Student: What is the target, and where is its site?

Tutor: It is an anti-sigma factor antagonist from Actinokineospora. The site spans helical stretches and neighbouring loops. Structures and outcomes here are all computed, so none is an experimental finding.

Student: The target reads: MSAEPARLVVSHLAAVDGGHTVVLDGELDYQTAPDFVAVLDEIPVDDGARVDLDLAAVPFCDSAGIAALVRAYQLVNKGQGKLRVVAMDPRVRRTLELTGLAQLFTQP

The starting nanobody reads: QVQLQESGGGLVQAGGSLRLSCVASGRTFSIDNIVWFRQAPGKERKFVAAIFDDVKFFAESVKGRFTISRDNAKNTVHLQMNSLKPEDTAVYYCHSFDFERMEPYWGKGTQVTVSS

Predicted structure:
Amino acid sequence: MSAEPARLVVSHLAAVDGGHTVVLDGELDYQTAPDFVAVLDEIPVDDGARVDLDLAAVPFCDSAGIAALVRAYQLVNKGQGKLRVVAMDPRVRRTLELTGLAQLFTQP
Amino acid sequence: QVQLQESGGGLVQAGGSLRLSCVASGRTFSIDNIVWFRQAPGKERKFVAAIFDDVKFFAESVKGRFTISRDNAKNTVHLQMNSLKPEDTAVYYCHSFDFERMEPYWGKGTQVTVSS
């Protein structure tokens, strides 16, 4: 049987209120992190953008995936914006908590 | 059997500087991610700064005053603390996470006291 479709699907949705939502579906790891970063690079963050990450459909995230999330945070903050993770799988939440980095991504 | 050891704490006057070090020993895994926390008496442990690969992060309360760097040859991360204030008084802990074992590691902490 052939493999499943793409291991990570990244969707960028411009919210009605002018914010941005990025939805990840699949595994966020060394092989897929570049796809996530590519989408982030296209978001206009220079004017204080609000960016919400939805990771509810991400069941696995390795160290490269965490590094990509960290880079997303830095990119948005560099533009005086705010990045937050608005949903996540419990397994990824635990990983972020154990790394000590959860505070960077939690609201408000 | 990773062990983290903080050093460089002490008593300093407000406006002064201290440089904390976190040295990893035991297993020779990379010191790629270090998070600094601090805990004042009777308060919860709070995030201060982190270095994750080459990306650096700071709590808002320390931005512009603290810097962080890694010396891979000595398996050490440094937290340079400038323009210290009495509210920076706390025990400072370094923390690292081993992604292969999914295990957190904490140092024993080093006391920083800033007098006015």

Tutor: Numbering is sequential along each chain, without an antibody scheme. Mutations and "positions" refer to the binder; residues written like L98 are the target's.

Student: What about V to I at position 35, D to N at 53 and H to D at 95? Valine touches G100, aspartate grazes A67, and histidine hydrogen-bonds to the L98 backbone.

Tutor: This mutant is inferior by the score, with no reliable placement. Aspartate may fail to replace histidine as a hydrogen-bond donor. The start remains the parent sequence.

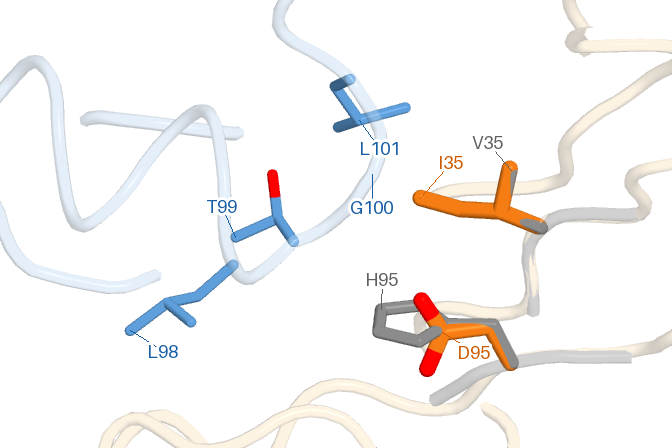
Mutations at 35 and 95 near L98 and G100, with old side chains gray, new ones orange and target residues blue. Only one of the repeated predictions is pictured each time, with dashes for its possible hydrogen bonds; the description keeps to bonds found in a majority of the models.

Student: And K to T at position 56, F to L at 57 and F to P at 99? Lysine has no stable partner; the phenylalanines contact V70, Y73 and L104, and S63, I66 and T99, respectively.

Tutor: Far superior by the score, this becomes the parent sequence. The binder shifts, leucine keeps the same partners, proline retains only S63, and position 45 gains a backbone hydrogen bond to Q103. Smaller side chains may ease the fit.

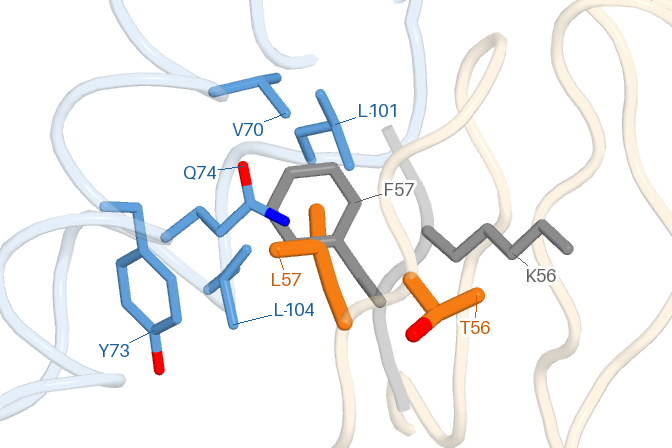
Mutations at 56 and 57 beside V70, Y73 and L104.

Student: Suppose we try F to L at position 52, F to W at 58 and F to S at 97? These touch V70 and L101, Y73 and L104 faintly, and L98 and T99, respectively.

Tutor: The score rates that inferior. In a shifted pose, leucine meets I66, tryptophan makes a backbone hydrogen bond to Q74, and serine bonds to the L98 backbone. These may not repay the lost aromatic packing.

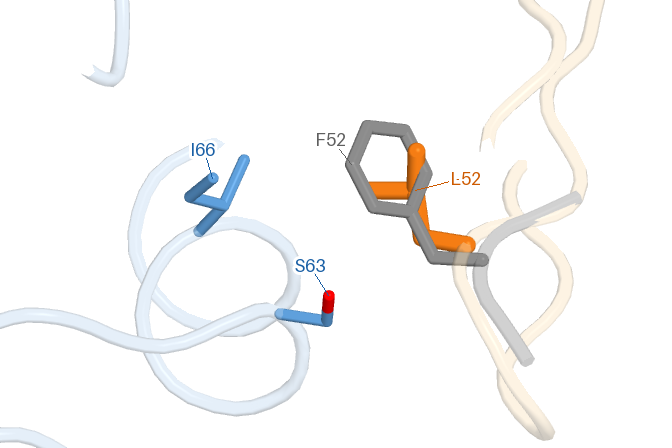
F to L at position 52 near S63 and I66.

Student: How about V to M at position 35, D to Y at 54 and F to L at 97? Valine meets G100, aspartate nothing consistently, and phenylalanine L98 and T99.

Tutor: It is far inferior by the score, and its docking is uncertain. Losing the ring at 97 may contribute.

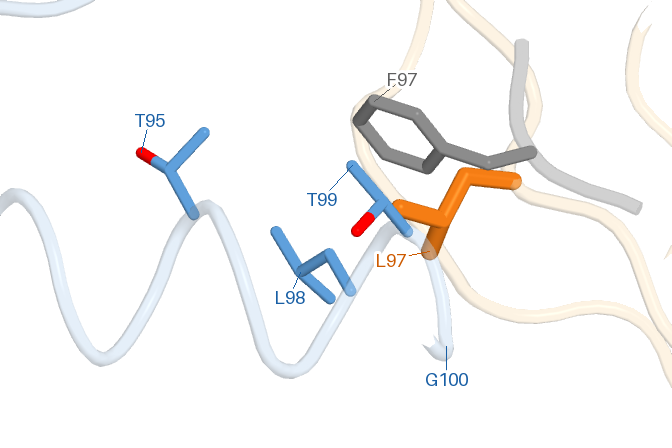
F to L at position 97 near L98 and T99.

Student: Consider A to M at position 50, F to I at 52 and V to Q at 55. Alanine brushes L101, phenylalanine covers V70 and L101, and valine meets V70 and Q74.

Tutor: By the score, it is far inferior. No convincing complex emerges; methionine might crowd a space that suits alanine.

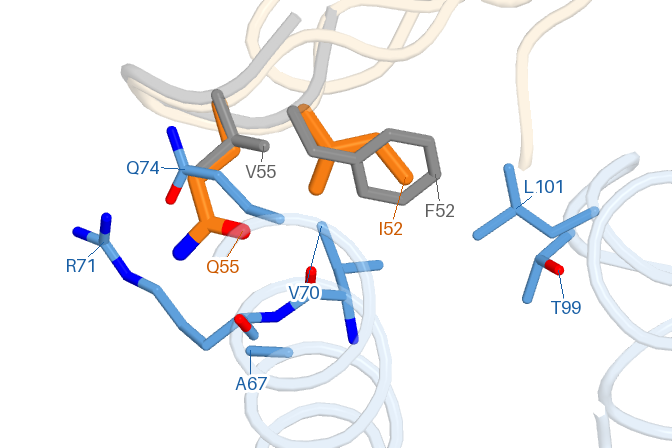
Mutations at 52 and 55 near V70, Q74 and L101.

Student: What about F to I at position 52, V to E at 55 and P to S at 104? The first two start with those same contacts; proline rests on L98.

Tutor: This is superior by the score and becomes the parent sequence. The binder shifts: isoleucine meets I66 and A67, glutamate forms a salt bridge with R71, and serine stays on L98. Positions 33 and 56 gain hydrogen bonds to S63 and Q74, while those to Q103 disappear. Since isoleucine works here, the previous loss probably involves its companion mutations.

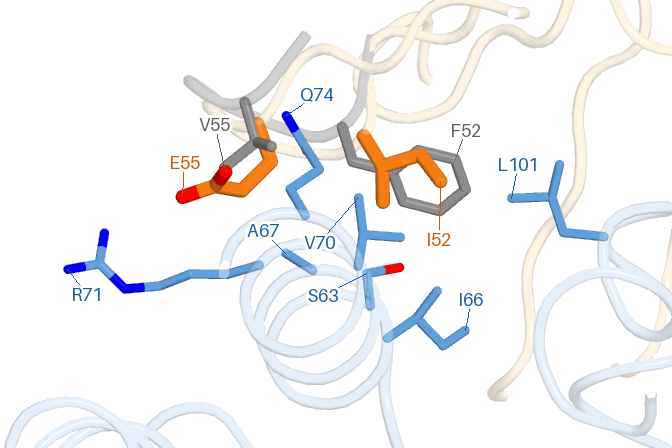
Mutations at 52 and 55 near I66, A67 and R71.

Student: And L to R at position 57 with P to L at 99? Leucine contacts V70, Y73, Q74 and L104; proline touches D62 and I66.

Tutor: The pair is far inferior by the score, with no dependable pose. Arginine's charge plausibly suits that largely nonpolar patch poorly.

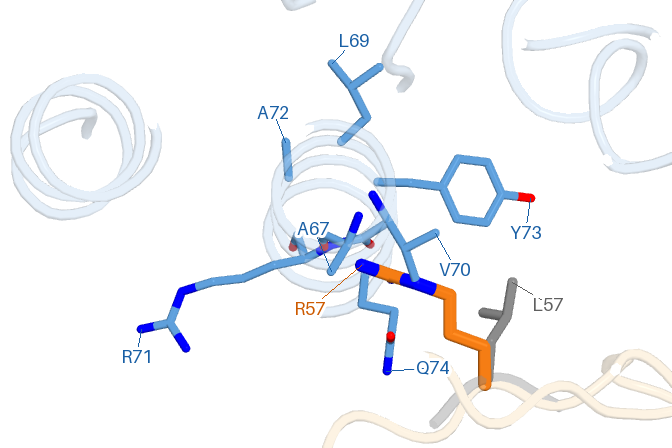
L to R at position 57 near V70, Y73 and Q74.

Student: Try N to G at position 33, L to E at 57 and M to E at 102. Asparagine bonds to S63, leucine covers that patch, and methionine meets R94 and L98.

Tutor: The mutant scores as inferior. Position 102 gains a salt bridge with R94, but the S63 bond goes, and position 57 touches only V70 and R71. The new charge pair apparently cannot offset these losses.

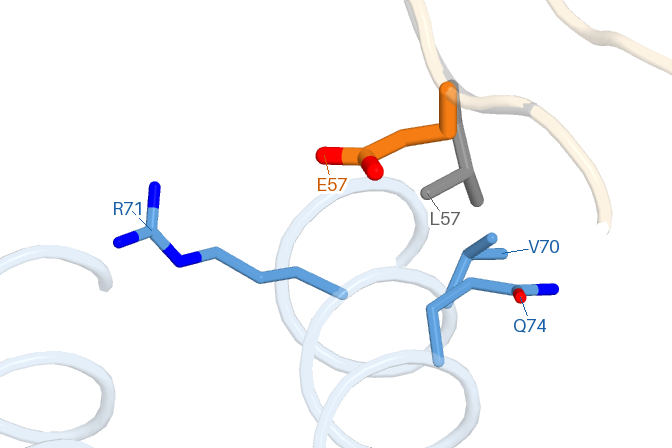
L to E at position 57 near V70 and R71.

Student: What of E to Q at position 55, P to R at 99 and E to D at 100? The first glutamate pairs with R71, proline meets D62 and I66, and the second glutamate lies near the like-charged D62.

Tutor: That is far inferior by the score. The binder docks elsewhere, with glutamine at L13 and A14, and arginine pairing with D52 near the positive R50 and R84. Arginine may fit the original site badly.

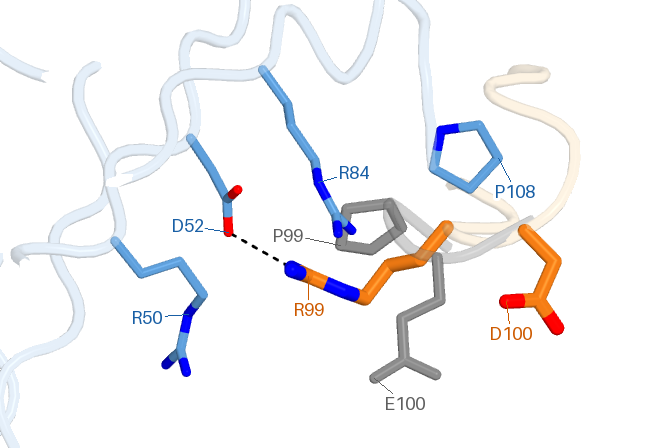
Mutations at 99 and 100, with R50, D52 and R84.

Student: And L to F at position 57, F to D at 97 and S to A at 104? Leucine covers the V70 patch, phenylalanine I66, L98 and T99, and serine L98.

Tutor: Far inferior, by the score, and the placement is unresolved. Burying aspartate against nonpolar side chains would probably be costly.

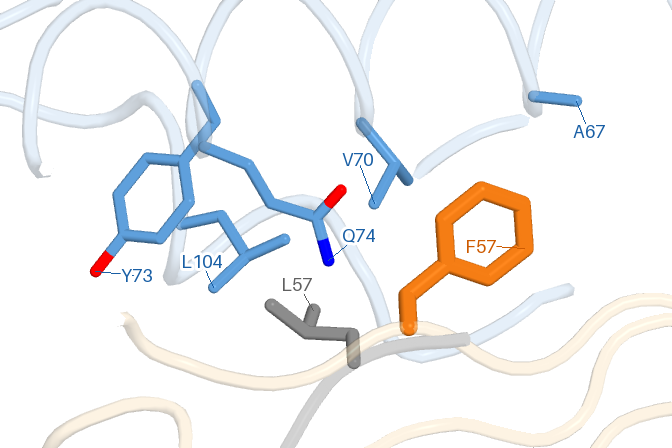
L to F at position 57 near V70 and Y73.

Student: How about D to K at position 32 and E to V at 55? Aspartate has no lasting contact; glutamate touches A67 and pairs with R71.

Tutor: The score finds this superior, making it the parent sequence. Valine sits against A67 and V70, position 35 gains L101, and lysine finds no steady partner. The salt bridge is dispensable, perhaps because nonpolar packing serves better, though lysine could contribute indirectly.

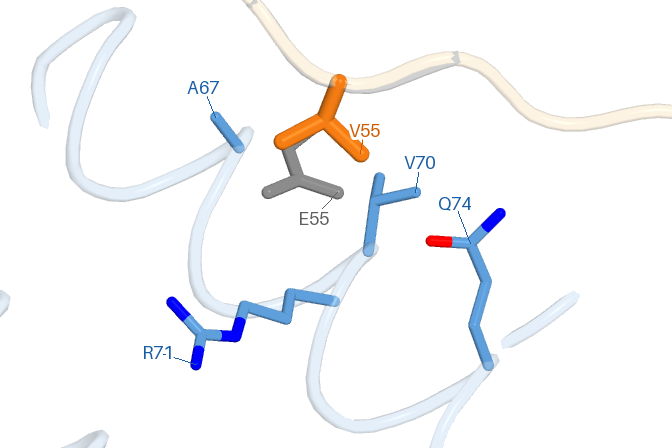
E to V at position 55 near A67, V70 and R71.

Student: Take N to G at position 33, I to F at 52 and M to L at 102. These contact S63, I66 and A67, and R94 and L98, respectively.

Tutor: It comes out far inferior by the score, without a trustworthy pose. Removing the S63 bond may matter again.

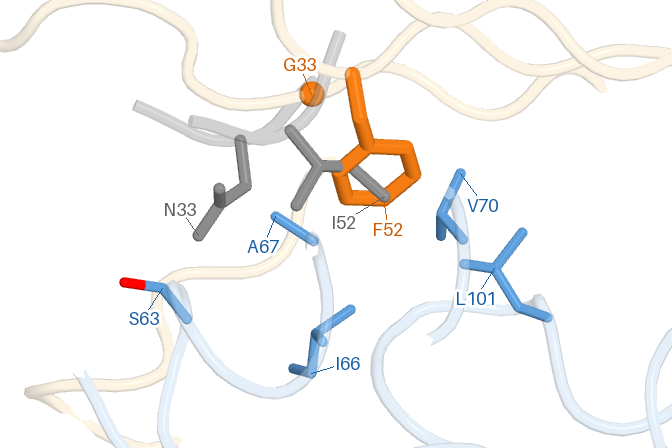
Mutations at 33 and 52 near S63, I66 and A67.

Student: What about I to F at position 52, F to L at 97 and E to R at 100? Isoleucine meets I66 and A67, phenylalanine I66, L98 and T99, and glutamate F60, near D62.

Tutor: By the score, this is far inferior. Position 52 adds T99 and L101, position 97 trades I66 for T95, and arginine stays on F60. The S63 bond and packing on Y73 vanish, suggesting a disturbed fit.

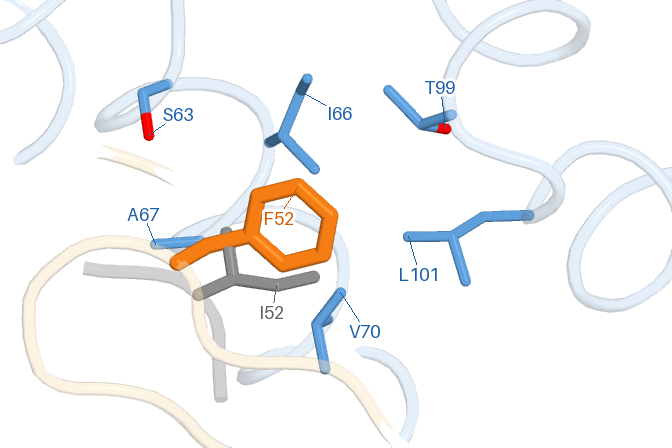
I to F at position 52 near I66, T99 and L101.

Student: And I to L at position 31, which has no steady partner, with I to F at 52, against I66 and A67?

Tutor: This one is inferior by the score. Phenylalanine reaches V70, T99 and L101, and the binder shifts, regaining bonds to Q103 but losing the one to S63. Position 31 still makes no stable contact, so the ring is the likelier cause.

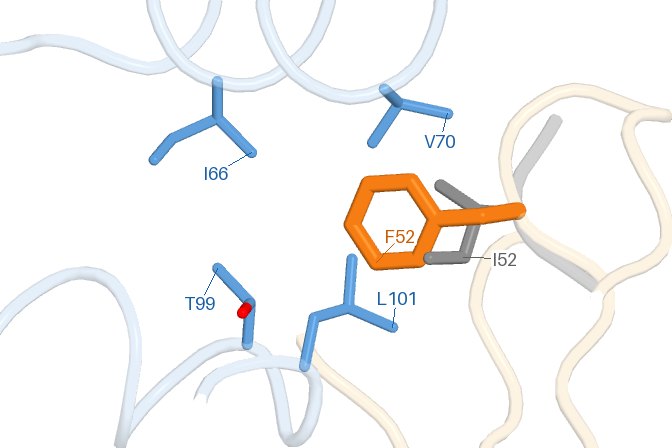
I to F at position 52 near I66, V70 and L101.

Student: Consider D to N at position 98 and S to H at 104. Aspartate grazes L98, and serine rests on it.

Tutor: The score marks it far inferior. No arrangement is credible, and the contacts do not explain why.

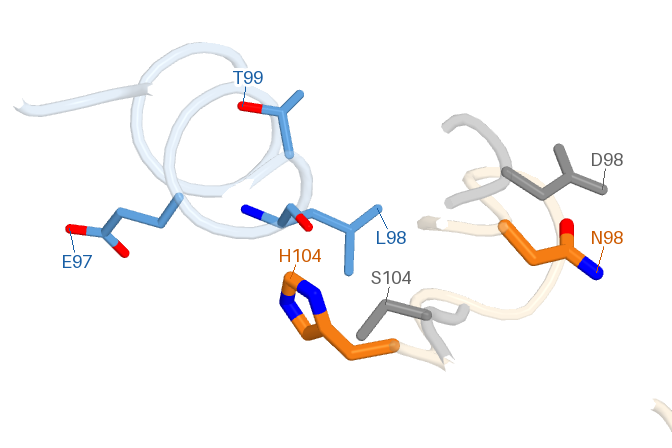
Mutations at 98 and 104 near E97 and L98.

Student: And V to M at position 35, on L101, with F to S at 97, on I66, L98 and T99?

Tutor: That mutant is far inferior by the score. Methionine adds T99, but serine keeps only L98, and position 99 loses I66. Serine probably leaves a nonpolar surface uncovered.

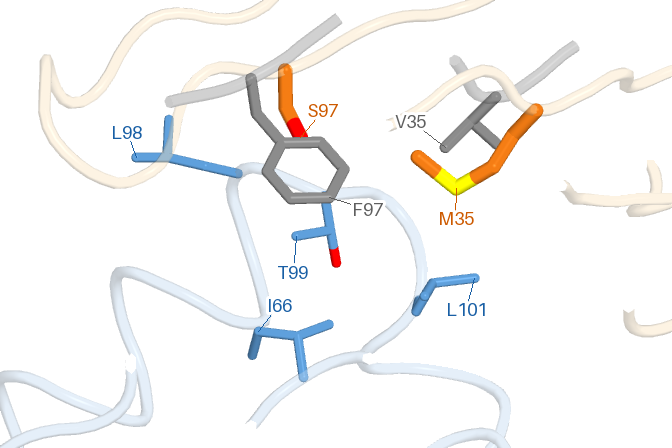
Mutations at 35 and 97 near I66, L98 and L101.

Student: Which design is best overall?

Tutor: The one with lysine at 32 and valine at 55, which also carries threonine at 56, leucine at 57, proline at 99, isoleucine at 52 and serine at 104. It is far superior to the start by the score, with a confidently predicted interface: QVQLQESGGGLVQAGGSLRLSCVASGRTFSIKNIVWFRQAPGKERKFVAAIIDDVTLFAESVKGRFTISRDNAKNTVHLQMNSLKPEDTAVYYCHSFDPERMESYWGKGTQVTVSS

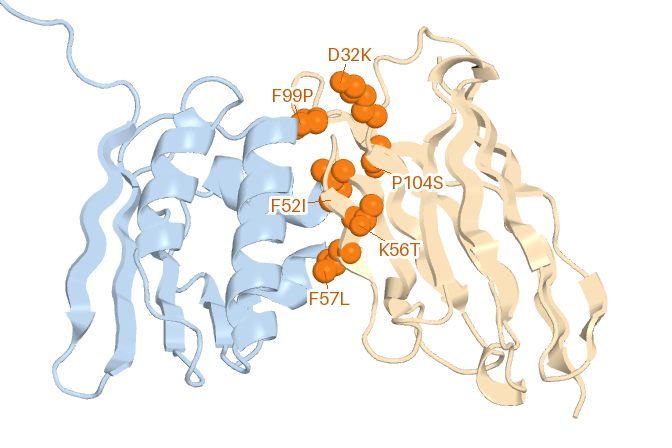
The final complex, target pale blue and binder pale orange, with changed side chains as orange spheres.

Student: What does this target want?

Tutor: The predictions favor compact nonpolar side chains along the helix from I66 to Q74: isoleucine at 52, valine at 55 and leucine at 57. They favor phenylalanine at 97 over I66, L98 and T99, with proline at 99 nearby. Asparagine at 33 and histidine at 95 supply hydrogen bonds to S63 and the L98 backbone.

They disfavor charge at 57, replacing the ring at 97, and restoring one at 52 in the final pose. Extra salt bridges do not guarantee stronger predicted binding. Because mutations come in groups, each individual preference remains an inference.